Client: What surface does this minibinder cover on Csm2, the bacterial CRISPR system Cms protein?

The target is: MNERNFPQKRKSSVNPEEGWRSEVEKFLGKDFVQRVLNFHDLEIEEFKDFNNKIQKFVEDIANNITTSSLRKIYDLIKNSEDASDLVFKLPYMVYMVGKEKDAKREALGKLYIALKDPIENIKDERQVRNIKKFAEALVAYQKLYGGKEER

The starting binder is: QEKEEEEAKEALARFFQFLDEIYEENGFDPKDVEFQREQVANLPAKDPKKFRKLQIELMKLFLEDSDDDDSEELAAYLAELEEEEEEEEQ

The predicted pose of the binder on its target:
């Protein structure tokens, strides 16, 4: 396996993750990693506040992420059992982002960062479950705002 | 910590070399793969069956979204991993 021949969609700017992370933090807060990892353990007031932020984050990206792409990412996360499973799915998310361009690439890139940063900081099974609940919330709010292929 | 550990390190290195190529071809910094290596560095030695299962699942995902005719190397790698999985079921 010395040679790879994968589809190449287009060149992209070097290391766009800092820009995407800045946008994720603008919507979800600078402490979003810990809020995702503790999602269903947040006190009720903080939980309501964070859900409002998730809702606005999804509203920002919903028109540029297809229902099928988000469900595919959700299925990967739902079917993962532990941190190793989740980390192994990150390269596929990179592949999905790399295949897109312009607004779709930016939306998927922000979604990737919103998942990648918590996934890389998992310490126990409780946090795995919380990431799954976060992914559930992303799908639920996307249905509310609709992607291009929905409604 | 024996020959199996060395083979597991080689399998992990081969896998992440493959991922470096995916990252570069899609405009990502290969250093992102280095962090993921650290997250799973012990898995091939501790649980080689789980490592192979995860590789197979990932290769299937890539193959689903690739041009089928141009994905010959992906299919060959997947077939190799699946063959090794079958041999472990004595």
């Amino acid at each position: 396996m010395n040679e790879r021949n994968f589809p190449q969609k287009r060149k992209s700017s070097v290391n766009p993750e800092e820009g995407w992370r800045s946008e994720v933090e603008k919507f979800l807060g600078k402490d979003f990693v810990q809020r995702v990892l503790n999602f269903h353990d947040l006190e009720i007031e903080e939980f309501k506040d964070f859900n409002n932020k998730i809702q606005k984050f999804v509203e920002d990206i919903a028109n540029n992420i297809t229902t099928s792409s988000l469900r595919k990412i959700y299925d990967l996360i739902k079917n993962s059992e532990d941190a190793s499973d989740l980390v192994f799915k990150l390269p596929y998310m990179v592949y999905m982002v790399g295949k897109e361009k312009d607004a779709k690439r930016e939306a998927l890139g922000k979604l990737y960062i919103a998942l990648k940063d918590p996934i890389e900081n998992i310490k126990d099974e409780r946090q795995v479950r919380n990431i799954k609940k976060f992914a559930e919330a992303l799908v639920a709010y996307q249905k509310l705002y609709g992607g291009k292929e929905e409604r | 910590q024996e020959k199996e550990e060395e083979e597991a390190k080689e399998a992990l290195a081969r896998f992440f070399q493959f991922l470096d190529e995916i990252y570069e071809e899609n405009g990502f910094d290969p250093k992102d793969v280095e962090f993921q290596r650290e997250q799973v560095a012990n898995l091939p030695a501790k649980d080689p069956k789980k490592f192979r299962k995860l590789q197979i699942e990932l290769m299937k995902l890539f193959l689903e979204d690739s041009d089928d005719d141009d994905s010959e190397e992906l299919a060959a790698y997947l077939a190799e991993l699946e063959e090794e999985e079958e041999e472990e079921e004595q």

Consultant: It covers a mostly helical, hydrophobic patch formed by the target's Val87, Phe88, Pro91, Tyr92, Val94 and Tyr95, with charged residues such as Glu17, Lys72 and Asp85 around it. The complexes we discuss are models, so every binding outcome is a prediction and not a measurement. Each candidate is made from, and compared with, the incumbent, meaning the best design so far.

Client: What happens on changing the binder's leucine 43 to arginine?

Consultant: The replacement is computed to be unfavorable. Leu43, in helix 2, only grazes the target's Ser84 and Phe88. Arginine adds a hydrogen bond to target Ser84 and a salt bridge to Asp85, so the contacts don't explain the setback.

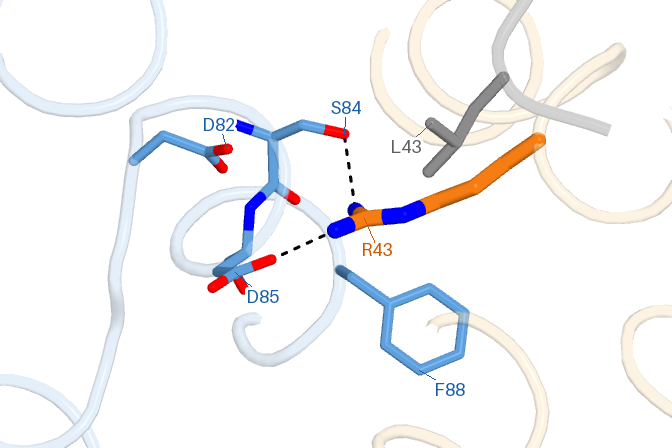
Leucine 43 to arginine, with the old side chain gray, the new one orange, and target residues Asp82, Ser84, Asp85 and Phe88 blue. Each close-up shows one of several predicted models, with close polar atoms joined by dashes; only those that persist from model to model count as bonds in the text.

Client: And phenylalanine 62 to leucine, in helix 3?

Consultant: That is predicted to be helpful, and this candidate becomes the incumbent. Leucine gives up the ring's contact with target Pro91 but keeps Tyr92 and Tyr95. Elsewhere, binder Asp70 settles against Tyr95, while binder Lys50 loses its salt bridge to target Asp85. A smaller hydrophobic group may fit more comfortably beside the tyrosines.

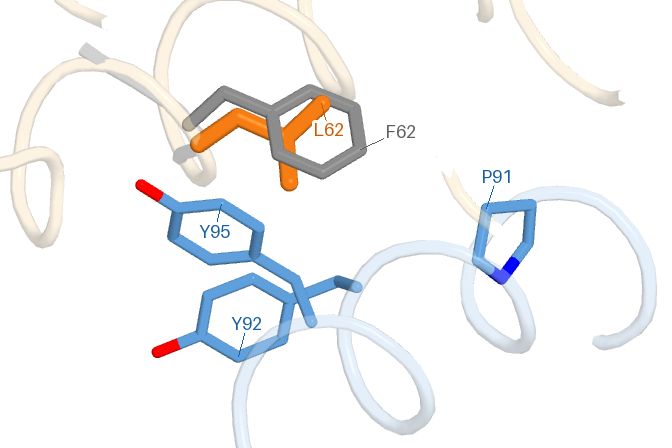
Phenylalanine 62 to leucine, with target Pro91, Tyr92 and Tyr95.

Client: What about aspartate 32 to serine, in helix 2?

Consultant: It is predicted to be harmless, but brings no gain and isn't kept. Aspartate puts a negative charge beside the target's Glu17, whereas serine hydrogen-bonds to it. Relieving that apparent repulsion seems to count for little.

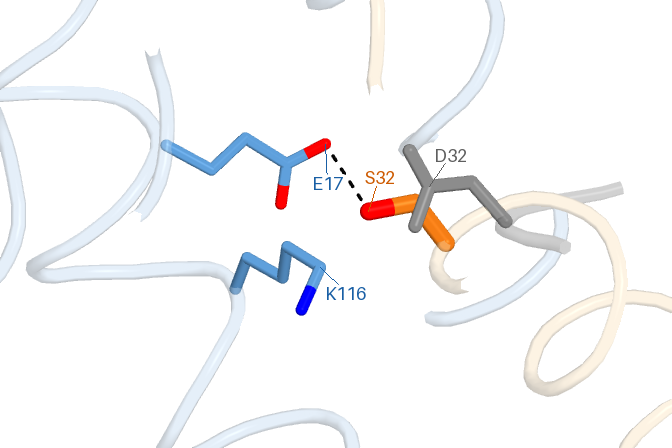
Aspartate 32 to serine, with target Glu17 and Lys116.

Client: How does glutamate 64 to arginine fare?

Consultant: This charge reversal in helix 3 is computed to be neutral, so the incumbent stays. A glancing contact with target Lys72 gives way to a hydrogen bond with Tyr92, and binder Gln55 now meets target Phe88, without net benefit.

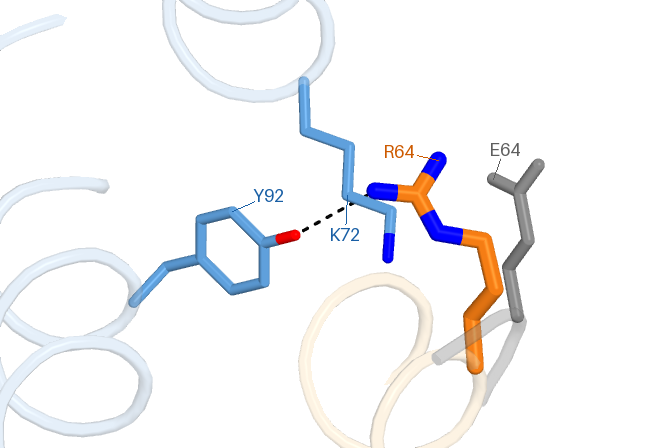
Glutamate 64 to arginine, with target Lys72 and Tyr92.

Client: What of phenylalanine 28 to glycine, in the loop after helix 1?

Consultant: Removing the ring is predicted to be harmless, though it isn't carried forward. Phenylalanine lies against the target's Glu17, Trp20, Val94, Val97 and Tyr112, while glycine only brushes Val94. New contacts may compensate: binder Asn26 reaches Val94, and binder Asp32 forms a salt bridge with target Lys116.

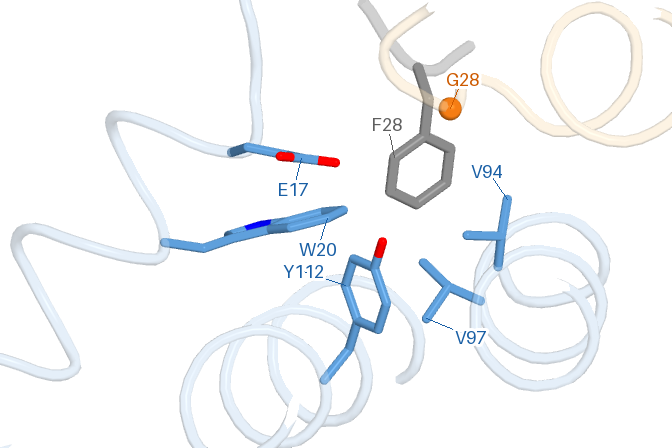
Phenylalanine 28 to glycine, with target Glu17, Trp20, Val94, Val97 and Tyr112.

Client: And phenylalanine 51 to tyrosine, in helix 3?

Consultant: The computed effect is neutral, and phenylalanine stays. Either ring rests on the target's Phe88, and the added hydroxyl finds no new partner.

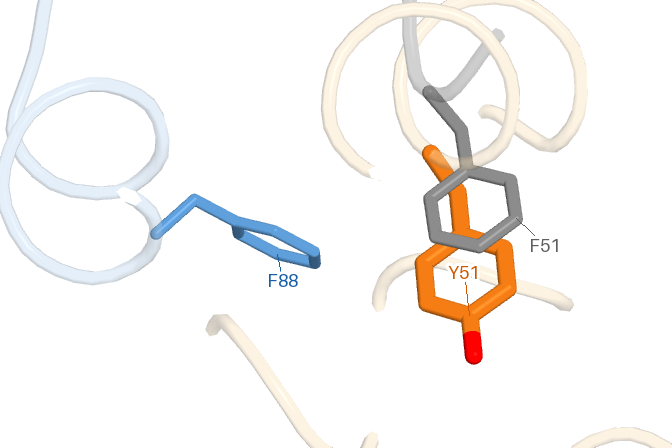
Phenylalanine 51 to tyrosine, with target Phe88.

Client: What does leucine 54 to valine do, one turn along?

Consultant: It is predicted to be harmless, without displacing the incumbent. The shorter side chain keeps target Phe88 but no longer reaches Ser84 or Asp85. The binder's Phe15 and Phe51 also lose Phe88, perhaps offset by binder Phe35 meeting target Val87 and binder Lys50 hydrogen-bonding to Ser84.

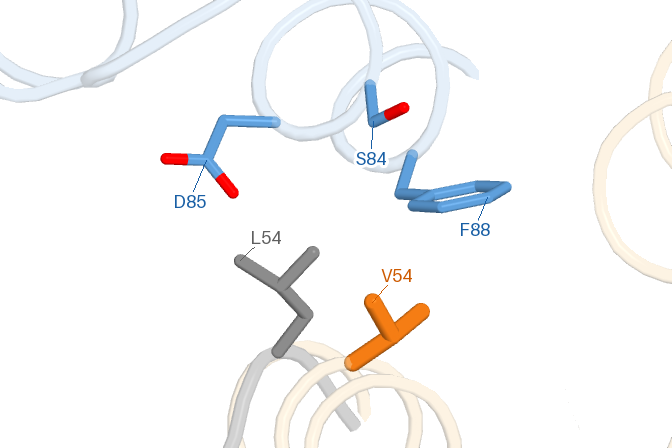
Leucine 54 to valine, with target Ser84, Asp85 and Phe88.

Client: How about leucine 58 to phenylalanine?

Consultant: This one is computed to be strongly unfavorable. In the middle of helix 3, the ring touches the target's Pro91 and Tyr92 just as leucine does. However, binder Leu61 loses target Lys89, binder Leu62 loses Tyr92, and binder Asp70 loses its hydrogen bond to target Tyr95. The extra bulk may push neighboring residues off the surface.

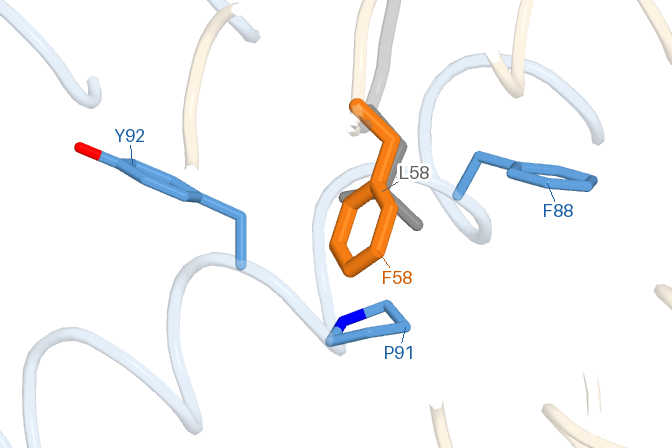
Leucine 58 to phenylalanine, with target Phe88, Pro91 and Tyr92.

Client: And phenylalanine 28 to methionine?

Consultant: Methionine is predicted to be harmless in this loop, but no better, so it isn't adopted. Its flexible, nonpolar chain retains the target's Glu17, Trp20, Val94 and Val97 and lets go of Tyr112. As with glycine, the ring appears dispensable.

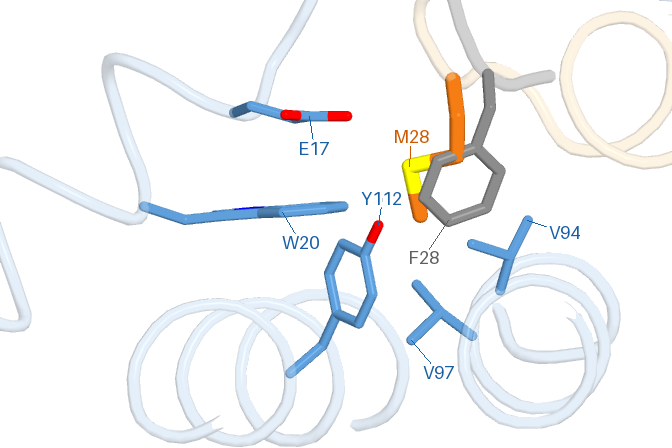
Phenylalanine 28 to methionine, with target Glu17, Trp20, Val94, Val97 and Tyr112.

Client: What comes of phenylalanine 51 to histidine?

Consultant: The replacement is predicted to be harmful. Histidine still meets target Phe88, so the contacts alone give no reason. Since tyrosine is tolerated, a plausible inference is that Phe88 prefers a larger, more hydrophobic ring as its neighbor.

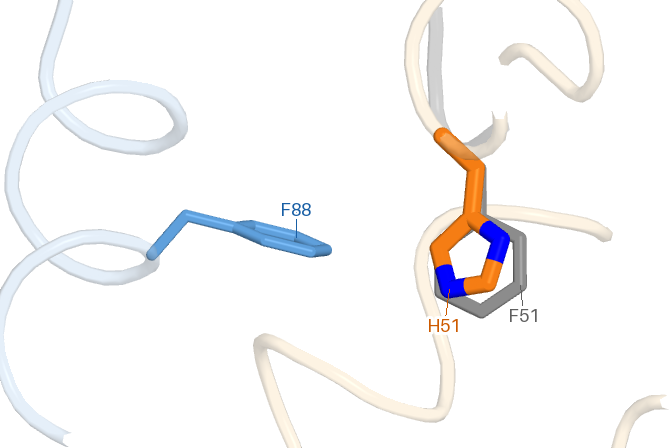
Phenylalanine 51 to histidine, with target Phe88.

Client: What about leucine 62 to valine?

Consultant: Valine is computed to be unfavorable, and leucine remains. Contact with target Tyr95 survives, but Tyr92 is lost, and binder Leu61 parts from target Lys89. Leucine may offer the reach that valine lacks without the bulk of phenylalanine. Valine's branching near the backbone also tends to suit helices less well.

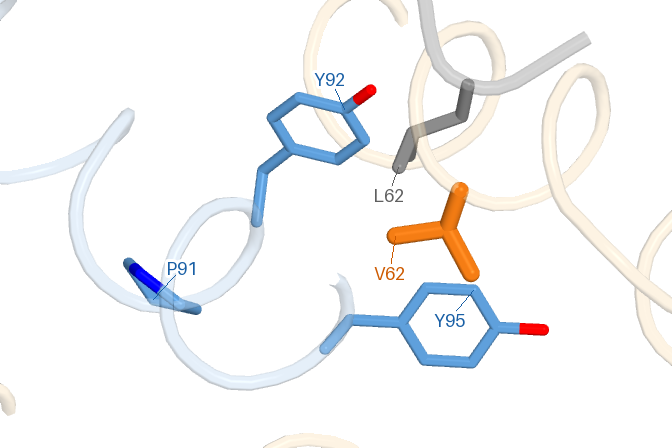
Leucine 62 to valine, with target Pro91, Tyr92 and Tyr95.

Client: And glutamate 64 to aspartate?

Consultant: The prediction is neutral, leaving the incumbent in place. Aspartate forms a salt bridge with the target's Lys72, which glutamate only skims in the incumbent. Such pairs often earn little when water competes for the charges, which may apply here.

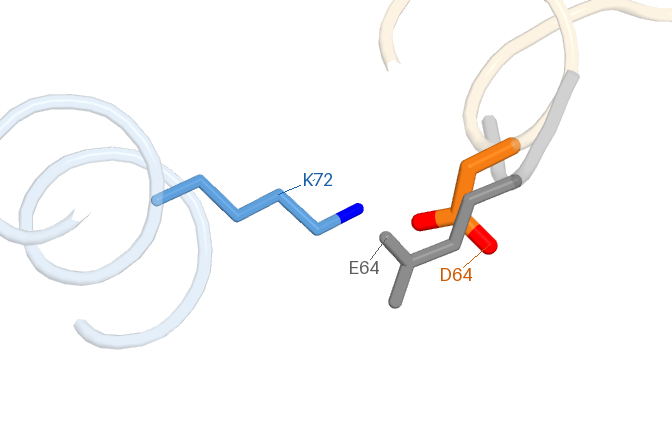
Glutamate 64 to aspartate, with target Lys72.

Client: How does aspartate 32 to histidine come out?

Consultant: It is computed to make no real difference and isn't retained. Histidine stays against target Glu17 and trades the like-charge pairing for a hydrogen bond. Together with serine, this suggests a position that accepts varied polar side chains.

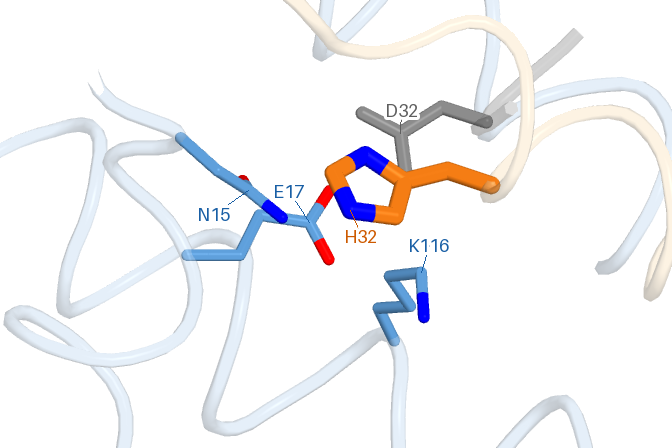
Aspartate 32 to histidine, with target Asn15, Glu17 and Lys116.

Client: What happens with leucine 58 to methionine?

Consultant: That candidate is predicted to be harmful. Methionine holds on to the target's Pro91 but loses Tyr92. With phenylalanine also faring worse, the site seems to want leucine's compact, branched shape as well as its hydrophobicity.

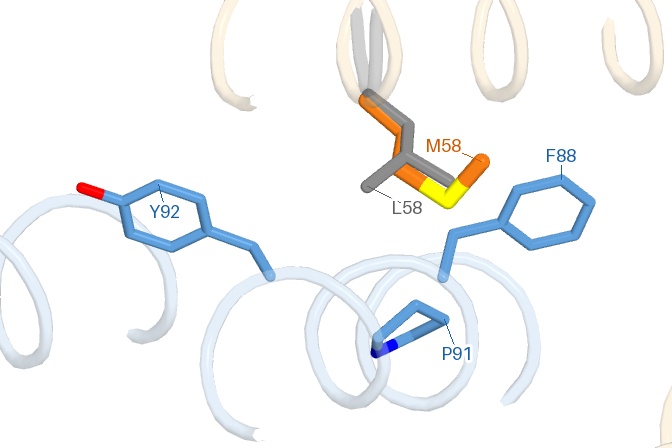
Leucine 58 to methionine, with target Phe88, Pro91 and Tyr92.

Client: And serine 66 to alanine, in the loop after helix 3?

Consultant: Dropping the hydroxyl is predicted to be harmless, with no gain, so serine stays. Both residues make only faint contact with target Tyr95, and there is probably little to win or lose.

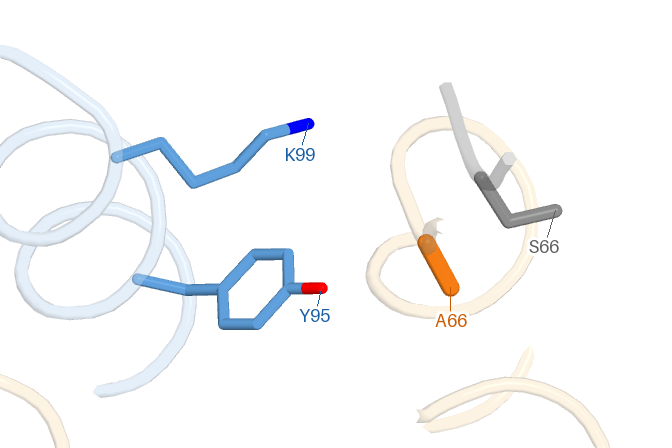
Serine 66 to alanine, with target Tyr95 and Lys99.

Client: What about glutamine 36 to phenylalanine, in helix 2?

Consultant: It is computed to be favorable, giving a new incumbent. Glutamine lies against the target's Val87 and Leu90, while the ring keeps Val87, leaves Leu90, and reaches Phe88 and Pro91. An aromatic group probably matches this nonpolar patch better than an amide does. Other contacts shift too: binder Asp32 gains a salt bridge to target Lys116 while nearing the like-charged Glu120, and binder Glu57 loses its bridge to target Lys89.

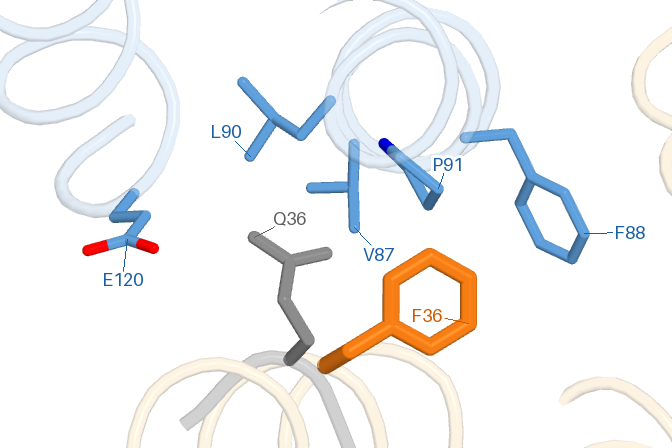
Glutamine 36 to phenylalanine, with target Val87, Phe88, Leu90, Pro91 and Glu120.

Client: And aspartate 65 to serine, in helix 3?

Consultant: The replacement is predicted to be harmless but no improvement, so aspartate stays. Serine gives up the salt bridge to target Lys72 and the packing against Tyr92, yet still hydrogen-bonds to Tyr92 and touches Tyr95. The charge therefore seems optional.

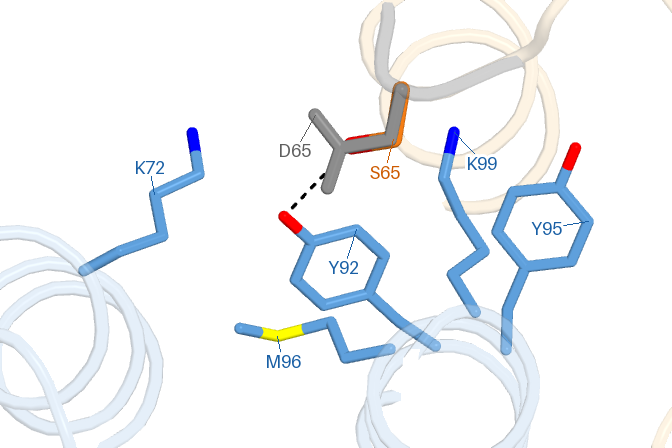
Aspartate 65 to serine, with target Lys72, Tyr92, Tyr95, Met96 and Lys99.

Client: Which design comes out best overall?

Consultant: The one combining phenylalanine 62 to leucine with glutamine 36 to phenylalanine. It is computed to be far more favorable than the start, and its interface is predicted with confidence.

Its sequence is: QEKEEEEAKEALARFFQFLDEIYEENGFDPKDVEFFREQVANLPAKDPKKFRKLQIELMKLLLEDSDDDDSEELAAYLAELEEEEEEEEQ

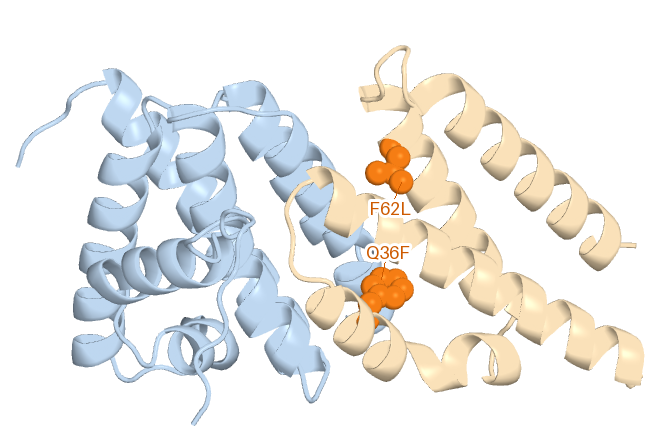
The whole final complex, with the target pale blue, the binder pale orange, and the changed binder side chains Phe36 and Leu62 as orange spheres.

Client: So what does this target want from a binder?

Consultant: The predictions favor well-fitted hydrophobic side chains over the target's Val87, Phe88, Pro91, Tyr92 and Tyr95. On the binder, that means phenylalanine at 36, phenylalanine or tyrosine at 51, and leucine at both 58 and 62. The binder's Phe15, Leu19, Tyr23, Val40 and Leu61 also line this surface, though no candidate tests them.

The predictions argue against phenylalanine or methionine at 58, valine or phenylalanine at 62, histidine at 51 and arginine at 43. Binder positions 28 and 54 tolerate the smaller residues tried, and the replacements at 32, 64, 65 and 66 change little. Predicted binding here responds more to the size and shape of side chains on the hydrophobic patch than to extra hydrogen bonds or salt bridges around it.